# Nanobody substitutions at the interface with a tail assembly chaperone

The target was a tail assembly chaperone, or possibly one domain of it.

Target sequence: MAAKNATPYVHIVEIEGVEKKINLKPFGSVPSGVIRRNRKNPEEGMWEIFEWGAVSEADLAVFDELPLTEVEDLFTAWQEAGQVTVGE

Starting nanobody, numbered sequentially along the chain: QVQLQESGGGLVQAGGSLRLSCAASGNTDLIFAMGWYRQAPGKEREFVAGIRLLVPKYADSVKGRFTISRDNAKNTVYLQMNSLKPEDTAVYYCAARRLLSIDYYWGQGTQVTVSS

Structure prediction before any mutation:
Amino acid sequence: MAAKNATPYVHIVEIEGVEKKINLKPFGSVPSGVIRRNRKNPEEGMWEIFEWGAVSEADLAVFDELPLTEVEDLFTAWQEAGQVTVGE
Amino acid sequence: QVQLQESGGGLVQAGGSLRLSCAASGNTDLIFAMGWYRQAPGKEREFVAGIRLLVPKYADSVKGRFTISRDNAKNTVYLQMNSLKPEDTAVYYCAARRLLSIDYYWGQGTQVTVSS
């Protein structure tokens, strides 16, 4: 059976009246090195995690159009979706 | 392993202002989000304001009156509270959360009392 986190996390957004998607690798697959290198700078860590997680350059192009508030909401939702032990 | 120290609470008349501060110390690795919650007597603890990057978030009841800011170099978060109302009376708790964790670290709280 494939792991639950093998499917990309999909964010759907409307930009100038057009629905677009951002496909991200499962958050639980984030390399430990990205976390370790950014222990003292988690804001830079967040940016590096998005760069790793974007499935394609097209996903980063859509990401680059997001307002910062939506970026922070996306990060939280993506992180929470990747937590397989959350029963509550 | 992380200690949160609040300061700046006190007694103020309605319409007045207070500024709360919270400094994080100890192992601050991966501290991603910092913010403020409050608890009035007989009520559950509720979100007031928080910041994960540079963009603040606020509970509807405080929007336009409270301003959160963060000094990342000092691992310190501030809450400027203006136009205070008696319903703002509560113990205000600093909270912090690590990246990759759902757990909060909590300060001891600081009392804010707004008299009419």
């Amino acid at each position: 059976m494939a792991a639950k986190n093998a499917t990309p996390y999909v964010h759907i957004v409307e930009i100038e009246g057009v629905e677009k998607k951002i496909n991200l690798k499962p958050f639980g697959s984030v390399p430990s090195g990205v976390i370790r290198r950014n222990r003292k700078n988690p804001e830079e860590g967040m940016w590096e995690i998005f760069e790793w997680g974007a499935v394609s350059e097209a996903d980063l192009a859509v990401f680059d159009e997001l307002p910062l508030t939506e970026v922070e909401d996306l990060f939280t939702a993506w992180q929470e979706a990747g937590q397989v032990t959350v029963g509550e | 392993q992380v200690q949160l120290q609040e300061s700046g609470g006190g007694l103020v008349q309605a319409g007045g202002s207070l500024r709360l501060s919270c400094a994080a110390s100890g192992n601050t690795d991966l501290i991603f989000a910092m913010g403020w919650y409050r608890q009035a007597p007989g009520k559950e603890r509720e979100f007031v304001a928080g910041i994960r990057l540079l963009v603040p978030k606020y509970a509807d009841s405080v929007k336009g009156r409270f301003t959160i800011s963060r000094d990342n170099a000092k691992n310190t978060v501030y809450l400027q509270m203006n136009s205070l109302k008696p319903e703002d009376t509560a113990v205000y708790y600093c909270a912090a959360r690590r990246l990759l964790s759902i757990d909060y670290y909590w300060g001891q709280g600081t009392q804010v009392t707004v008299s009419s």

All structures and outcomes described here were computed, and none was verified experimentally.

## CDR2 and CDR3 contacts

The first candidate combined R52K, L99G and L100N. In the starting binder, the baseline, Arg52 engaged target Glu72, Asp73 and Thr76, Leu99 lay against target Phe75, and Leu100 against target Phe27 and Ile35. The combination gave a far worse predicted binder and was dropped. It could not be placed reliably on the target. Removing two hydrophobic side chains while shortening a charged one may have cost too much, but their effects could not be separated.

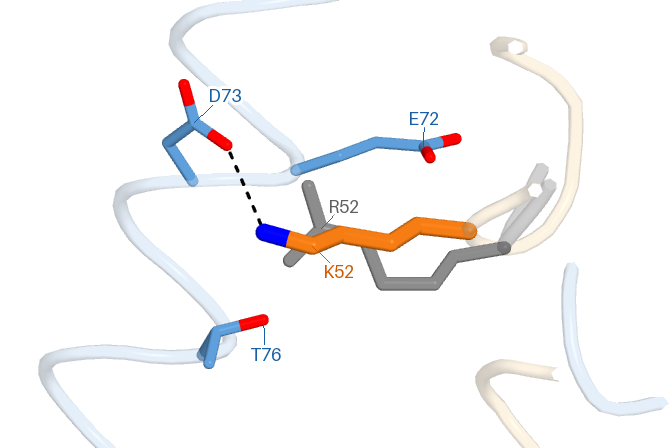
R52K beside target Glu72, Asp73 and Thr76, with the old side chain in gray, the new one in orange and target residues in blue. These views use one predicted model apiece and draw its polar contacts as dashes; the description keeps to bonds found in a majority of the models.

L100V alone shortened the binder side chain touching target Phe27 and Ile35. The modelled hold on the target was neither tighter nor looser, and the baseline stood. Valine reached both residues, suggesting that a smaller nonpolar group sufficed there.

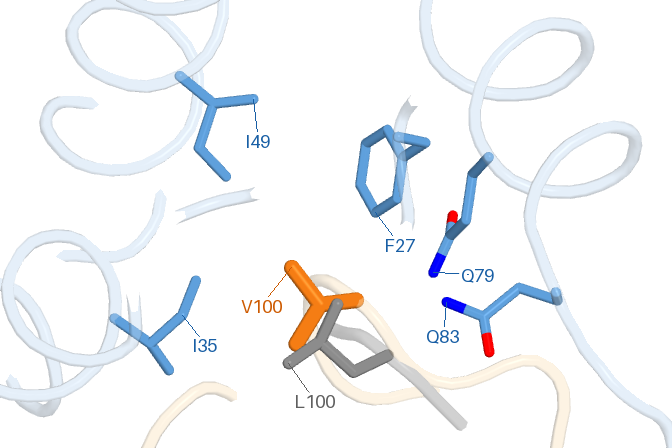
L100V with target Phe27, Ile35, Ile49, Gln79 and Gln83.

I102P replaced a CDR3 isoleucine that only grazed target Gln83. Predicted binding strength seemed level with the baseline, which was retained. Proline made the same marginal contact, consistent with a position that contributed little in this setting.

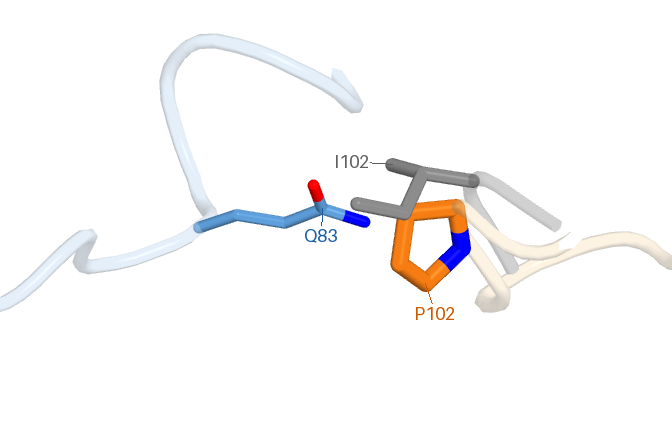
I102P near target Gln83.

The next candidate carried V55T, L99M and L100T. Binder Val55 had rested on target Leu68 and Thr69, Leu99 on target Phe75, and Leu100 on target Phe27 and Ile35. The result was a better predicted binder, which became the baseline. Thr55 kept the valine's contacts and added hydrogen bonds to target Glu72. Met99 spread across target Pro42, Gly45, Met46 and Phe75, and its backbone bonded to target Gln79. Thr100 touched target Ile35 and Val86, pairing backbones with the latter. Methionine's flexible reach and the added hydrogen bonds could each have helped, but none of the substitutions was isolated.

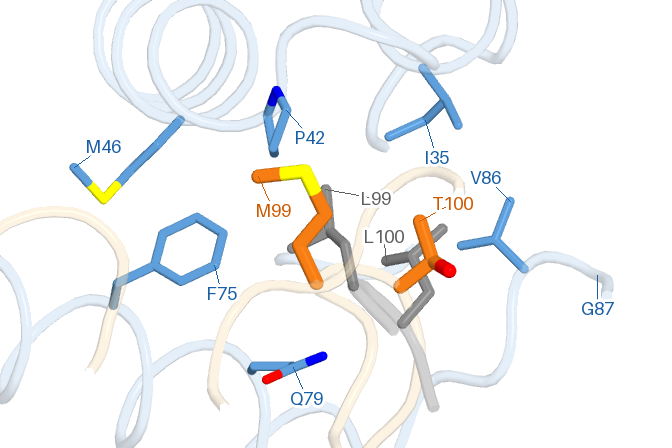
L99M and L100T with target Ile35, Pro42, Met46, Phe75, Gln79, Val86 and Gly87.

T100H then altered the binder threonine that met target Ile35 and Val86. The computed hold was looser, so threonine stayed. Histidine still touched Ile35 and formed a backbone hydrogen bond to target Gln83, but lost Val86. Its ring probably fitted less well than the nonaromatic side chains tolerated here.

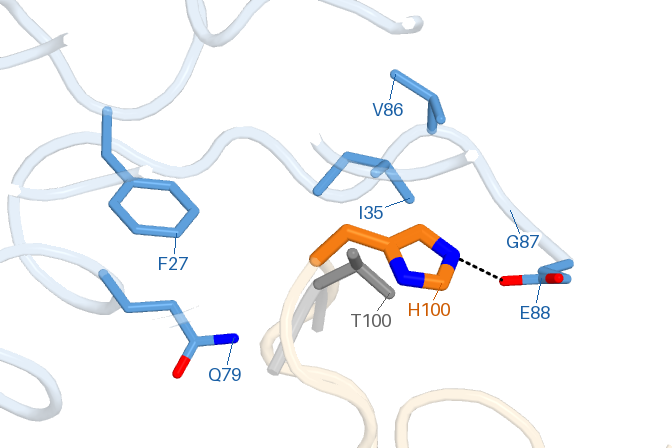
T100H with target Phe27, Ile35, Gln79, Val86, Gly87 and Glu88.

## Position 53 and its surroundings

L53F changed a CDR2 leucine that sat against target Pro42 and Met46 and bonded through its backbone to target Glu72. Predicted binding strength was higher than for the baseline, and the substitution was adopted. Phenylalanine gave up that hydrogen bond but extended its packing to target Glu72 and Phe75, while binder Arg52 gained a hydrogen bond to target Thr76. The larger ring plausibly covered more of this mostly nonpolar surface.

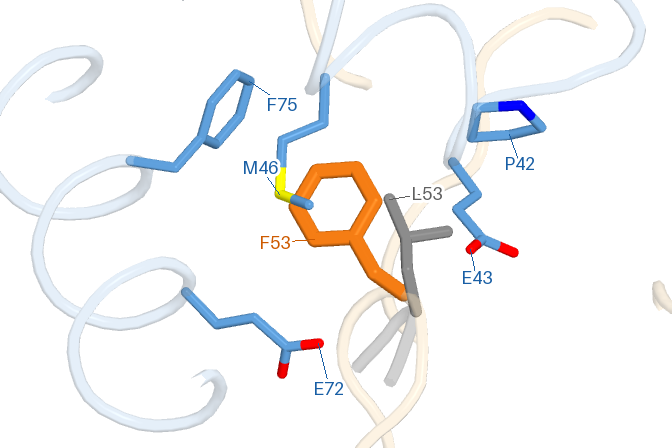
L53F with target Pro42, Glu43, Met46, Glu72 and Phe75.

In CDR1, L30N replaced a leucine that contacted target Ile35 and Arg39 and paired backbones with Arg39. This gave a better predicted binder and the new baseline. Asn30 preserved the Arg39 contacts and added a hydrogen bond to the backbone of Ile35, although the salt bridge from binder Lys57 to target Asp73 disappeared. A small amide may have suited a spot where the target offered polar backbone groups.

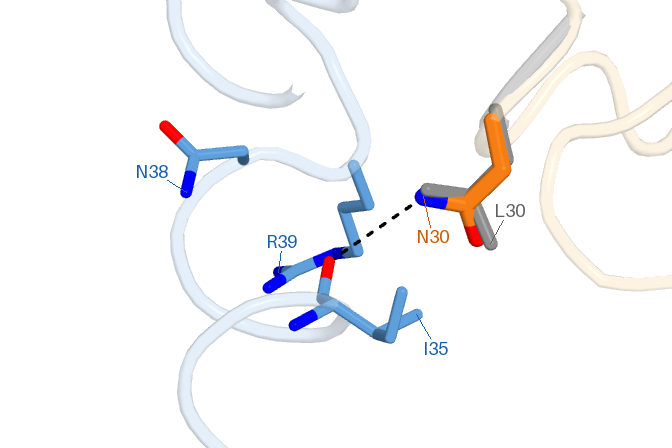
L30N with target Ile35, Asn38 and Arg39.

F53L restored leucine in place of the binder ring lying on target Pro42, Met46, Glu72 and Phe75. The predicted hold loosened, and Phe53 was kept. Leucine regained its backbone bond to Glu72 but did not reach Phe75, and binder Asn30 lost its bond to target Ile35. This agreed with the earlier comparison and suggested that the ring's extra coverage mattered in this background.

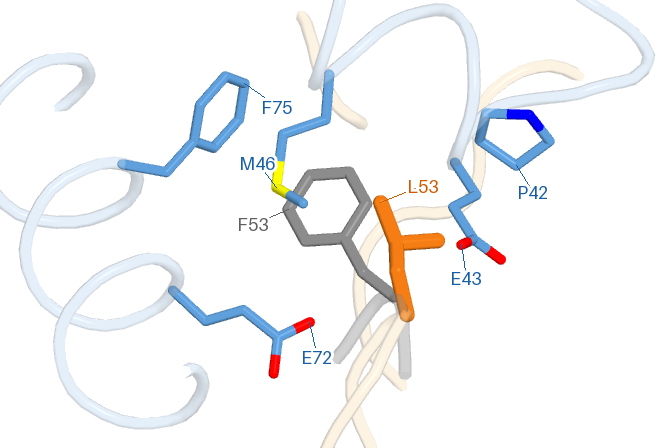
F53L with target Pro42, Glu43, Met46, Glu72 and Phe75.

F53L was next combined with I102P and Y104L. Binder Phe53 had the contacts just described, Ile102 by now lay against target Gln79, Glu80 and Gln83, and Tyr104 had no persistent target contact. Binding was predicted to be stronger than for the baseline, and all three substitutions were carried forward. Leu53 touched target Pro42 and Met46 and bonded to Glu72, Pro102 kept the isoleucine's partners, and Leu104 stayed clear of the target. Binder Phe32 gained contact with Glu72, and Asn30 again lost its bond to target Ile35.

The contacts did not explain the gain, since F53L alone had been unfavorable and I102P neutral in an earlier baseline. A change in CDR3 shape or rigidity was possible, but Y104L was never tested alone.

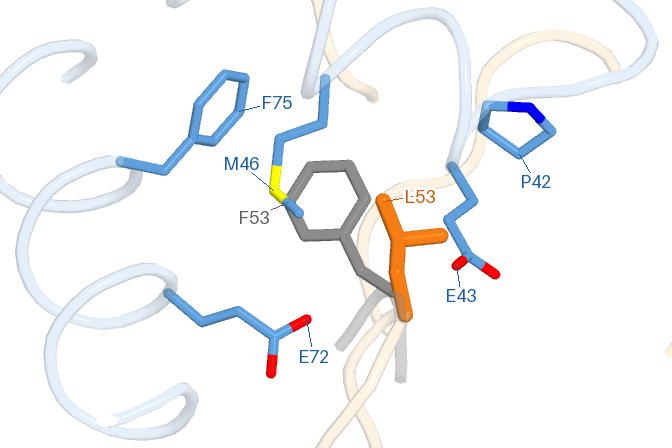
F53L, one of this candidate's substitutions, with target Pro42, Glu43, Met46, Glu72 and Phe75.

## The helical face around target Glu72 and Gln79

R52K, L54D and T55A were introduced together in CDR2. Binder Arg52 had formed salt bridges with target Glu72 and Asp73. Leu54 had nestled among target Glu43, Met46, Trp47, Leu68 and Glu72, and Thr55 had touched target Leu68 and Thr69 while hydrogen bonding to Glu72. The modelled hold became far looser, and the candidate was discarded. Lys52 still paired with Asp73, but Ala55 retained only Leu68, and Asp54 lost the leucine's packing while placing a negative charge near Glu43. Repulsion and lost hydrophobic contact were likely contributors, though their shares were unknown.

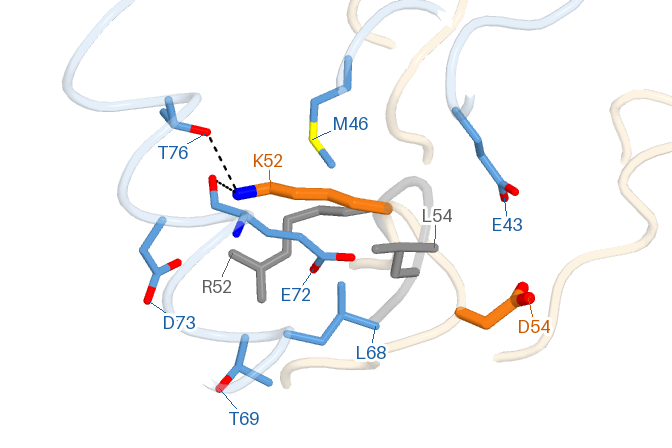
L54D and R52K with target Glu43, Met46, Leu68, Thr69, Glu72, Asp73 and Thr76.

S101G removed the side chain of a CDR3 serine whose backbone bonded to target Gln79. Computed binding strength was about level with the baseline, so serine remained. Glycine only brushed Gln79, implying that neither the bond nor the serine side chain was critical.

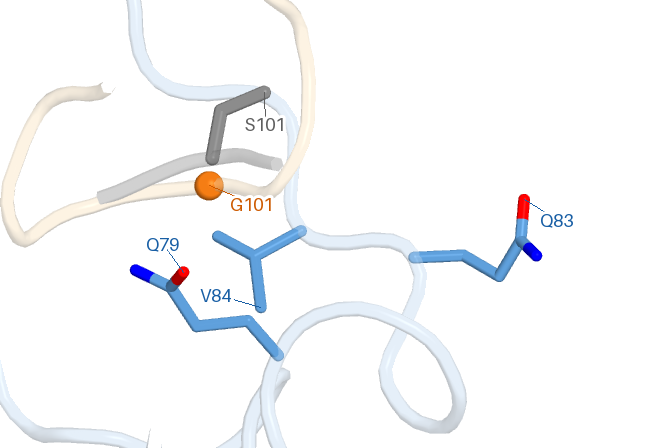
S101G with target Gln79, Gln83 and Val84.

F32M exchanged the CDR1 ring that rested on target Glu72 and Phe75. It produced a far worse predicted binder and was not kept. Methionine touched only Phe75, and binder Thr55 and Arg97 lost contacts with target Leu68 and Gln79, respectively. A flexible chain apparently could not replace the broad, rigid ring.

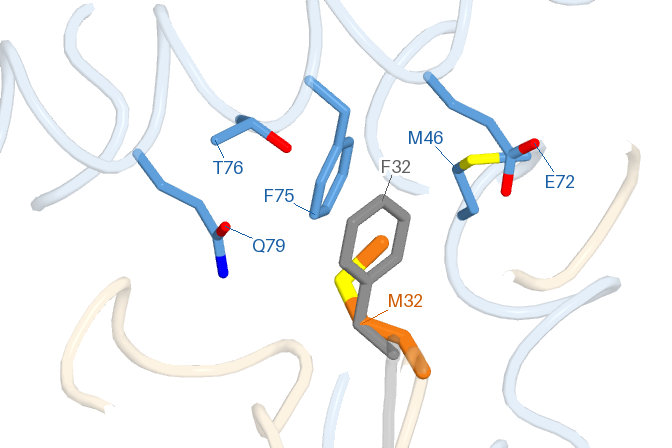
F32M with target Met46, Glu72, Phe75, Thr76 and Gln79.

Another candidate combined L54H, T55I and P102Y. Binder Leu54 had occupied the patch including target Met46 and Trp47, Thr55 had hydrogen bonded to target Glu72, and Pro102 had lain on target Gln79, Glu80 and Gln83. The predicted hold was far looser, leaving the baseline in place. His54 bonded to target Glu43 but lost Met46 and Trp47, and Ile55 lacked the hydroxyl for a side-chain bond to Glu72. Tyr102 bonded to Glu80, while binder Arg97 lost its salt bridge to that residue. The new polar contacts seemingly failed to offset these losses, which could not be weighed individually.

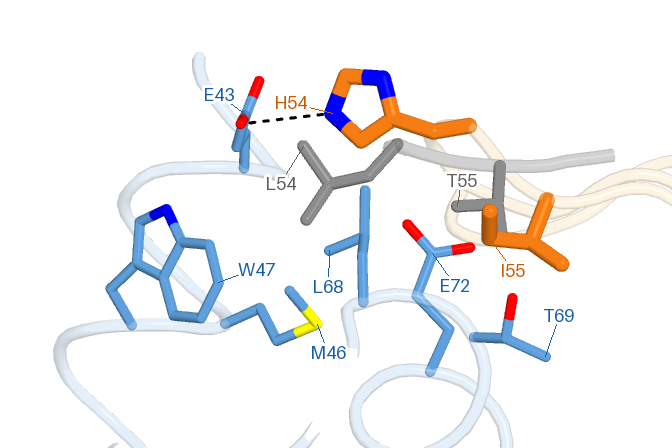
L54H and T55I with target Glu43, Met46, Trp47, Leu68, Thr69 and Glu72.

L54T changed only the binder leucine set among target Glu43, Met46, Trp47, Leu68 and Glu72. Predicted binding strength fell far below the baseline, and leucine was retained. Threonine hydrogen bonded to Glu72 but made none of the packing contacts. Like aspartate and histidine, it missed Met46 and Trp47, supporting the inference that this site needed a sizeable hydrophobic side chain.

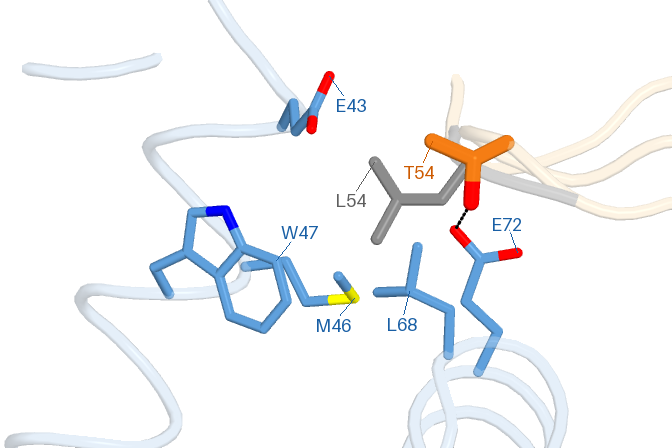
L54T with target Glu43, Met46, Trp47, Leu68 and Glu72.

F32I placed a branched aliphatic residue where the binder's ring met target Glu72 and Phe75. This was a far worse predicted binder and was set aside. Like methionine, isoleucine kept Phe75 but lost Glu72. Hydrophobicity alone thus seemed insufficient, and the ring's size or flat shape probably mattered.

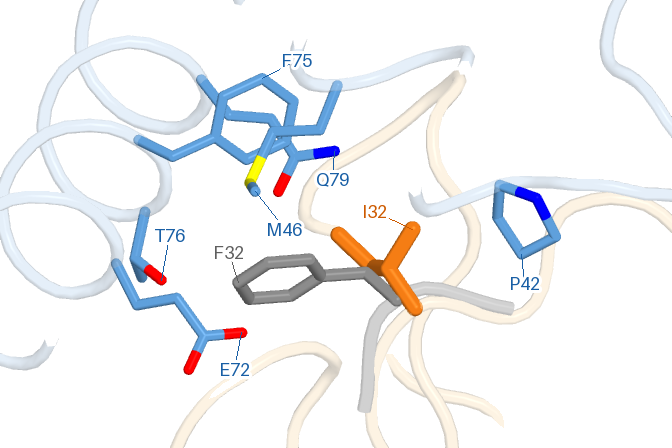
F32I with target Pro42, Met46, Glu72, Phe75, Thr76 and Gln79.

P56T replaced a CDR2 proline that had no lasting contact with the target. The modelled hold was tighter, and this candidate became the baseline. Threonine made no lasting contact either, so any explanation was indirect. Releasing proline's backbone constraint may have let neighboring CDR2 residues settle more favorably.

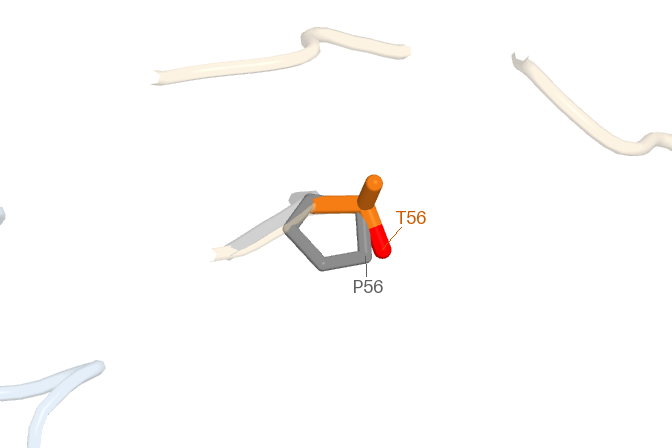
P56T, with no target residue near enough to be drawn.

## The assembled interface

The P56T candidate was the best design overall, with a confidently modelled interface and far better predicted binding than the starting nanobody. It carried L30N, V55T, P56T, L99M, L100T, I102P and Y104L.

Final sequence: QVQLQESGGGLVQAGGSLRLSCAASGNTDNIFAMGWYRQAPGKEREFVAGIRLLTTKYADSVKGRFTISRDNAKNTVYLQMNSLKPEDTAVYYCAARRMTSPDLYWGQGTQVTVSS

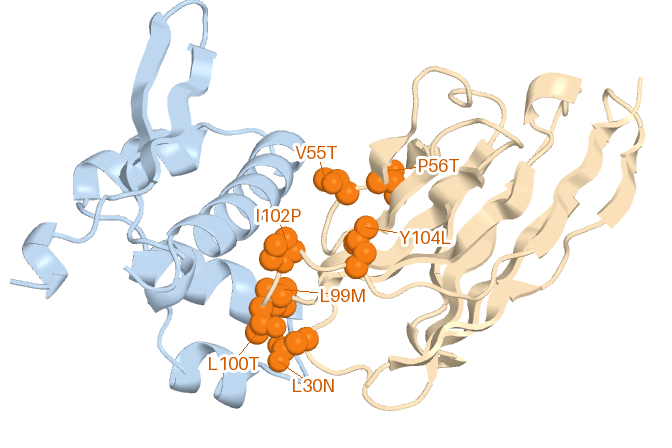
The whole final complex, with the target in pale blue, the binder in pale orange and side chains that differ from the start as orange spheres.

The predictions favored a hydrophobic center, with binder Phe32 against target Glu72 and Phe75, Leu54 against target Met46, Trp47 and Leu68, and Met99 across target Pro42, Met46 and Phe75. The evidence was most direct for an aromatic ring at 32 and a sizeable nonpolar side chain at 54. Position 53 accepted leucine or phenylalanine, with the ring preferred in direct comparisons and leucine succeeding alongside CDR3 changes.

Around this center, the favored design offered complementary charges and hydrogen bonds. Binder Arg52, Lys57 and Arg97 met the target's acidic Glu72, Asp73 and Glu80, Asp29 met target Lys40, and Thr55 bonded to Glu72, although none was shown to be essential on its own. The models also preferred asparagine at binder position 30, threonine over proline at 56, and a compact residue at 100, while 101 tolerated glycine. They argued against nonaromatic replacements at 32, histidine at 100, and polar or acidic residues at 54, even when these offered a new hydrogen bond.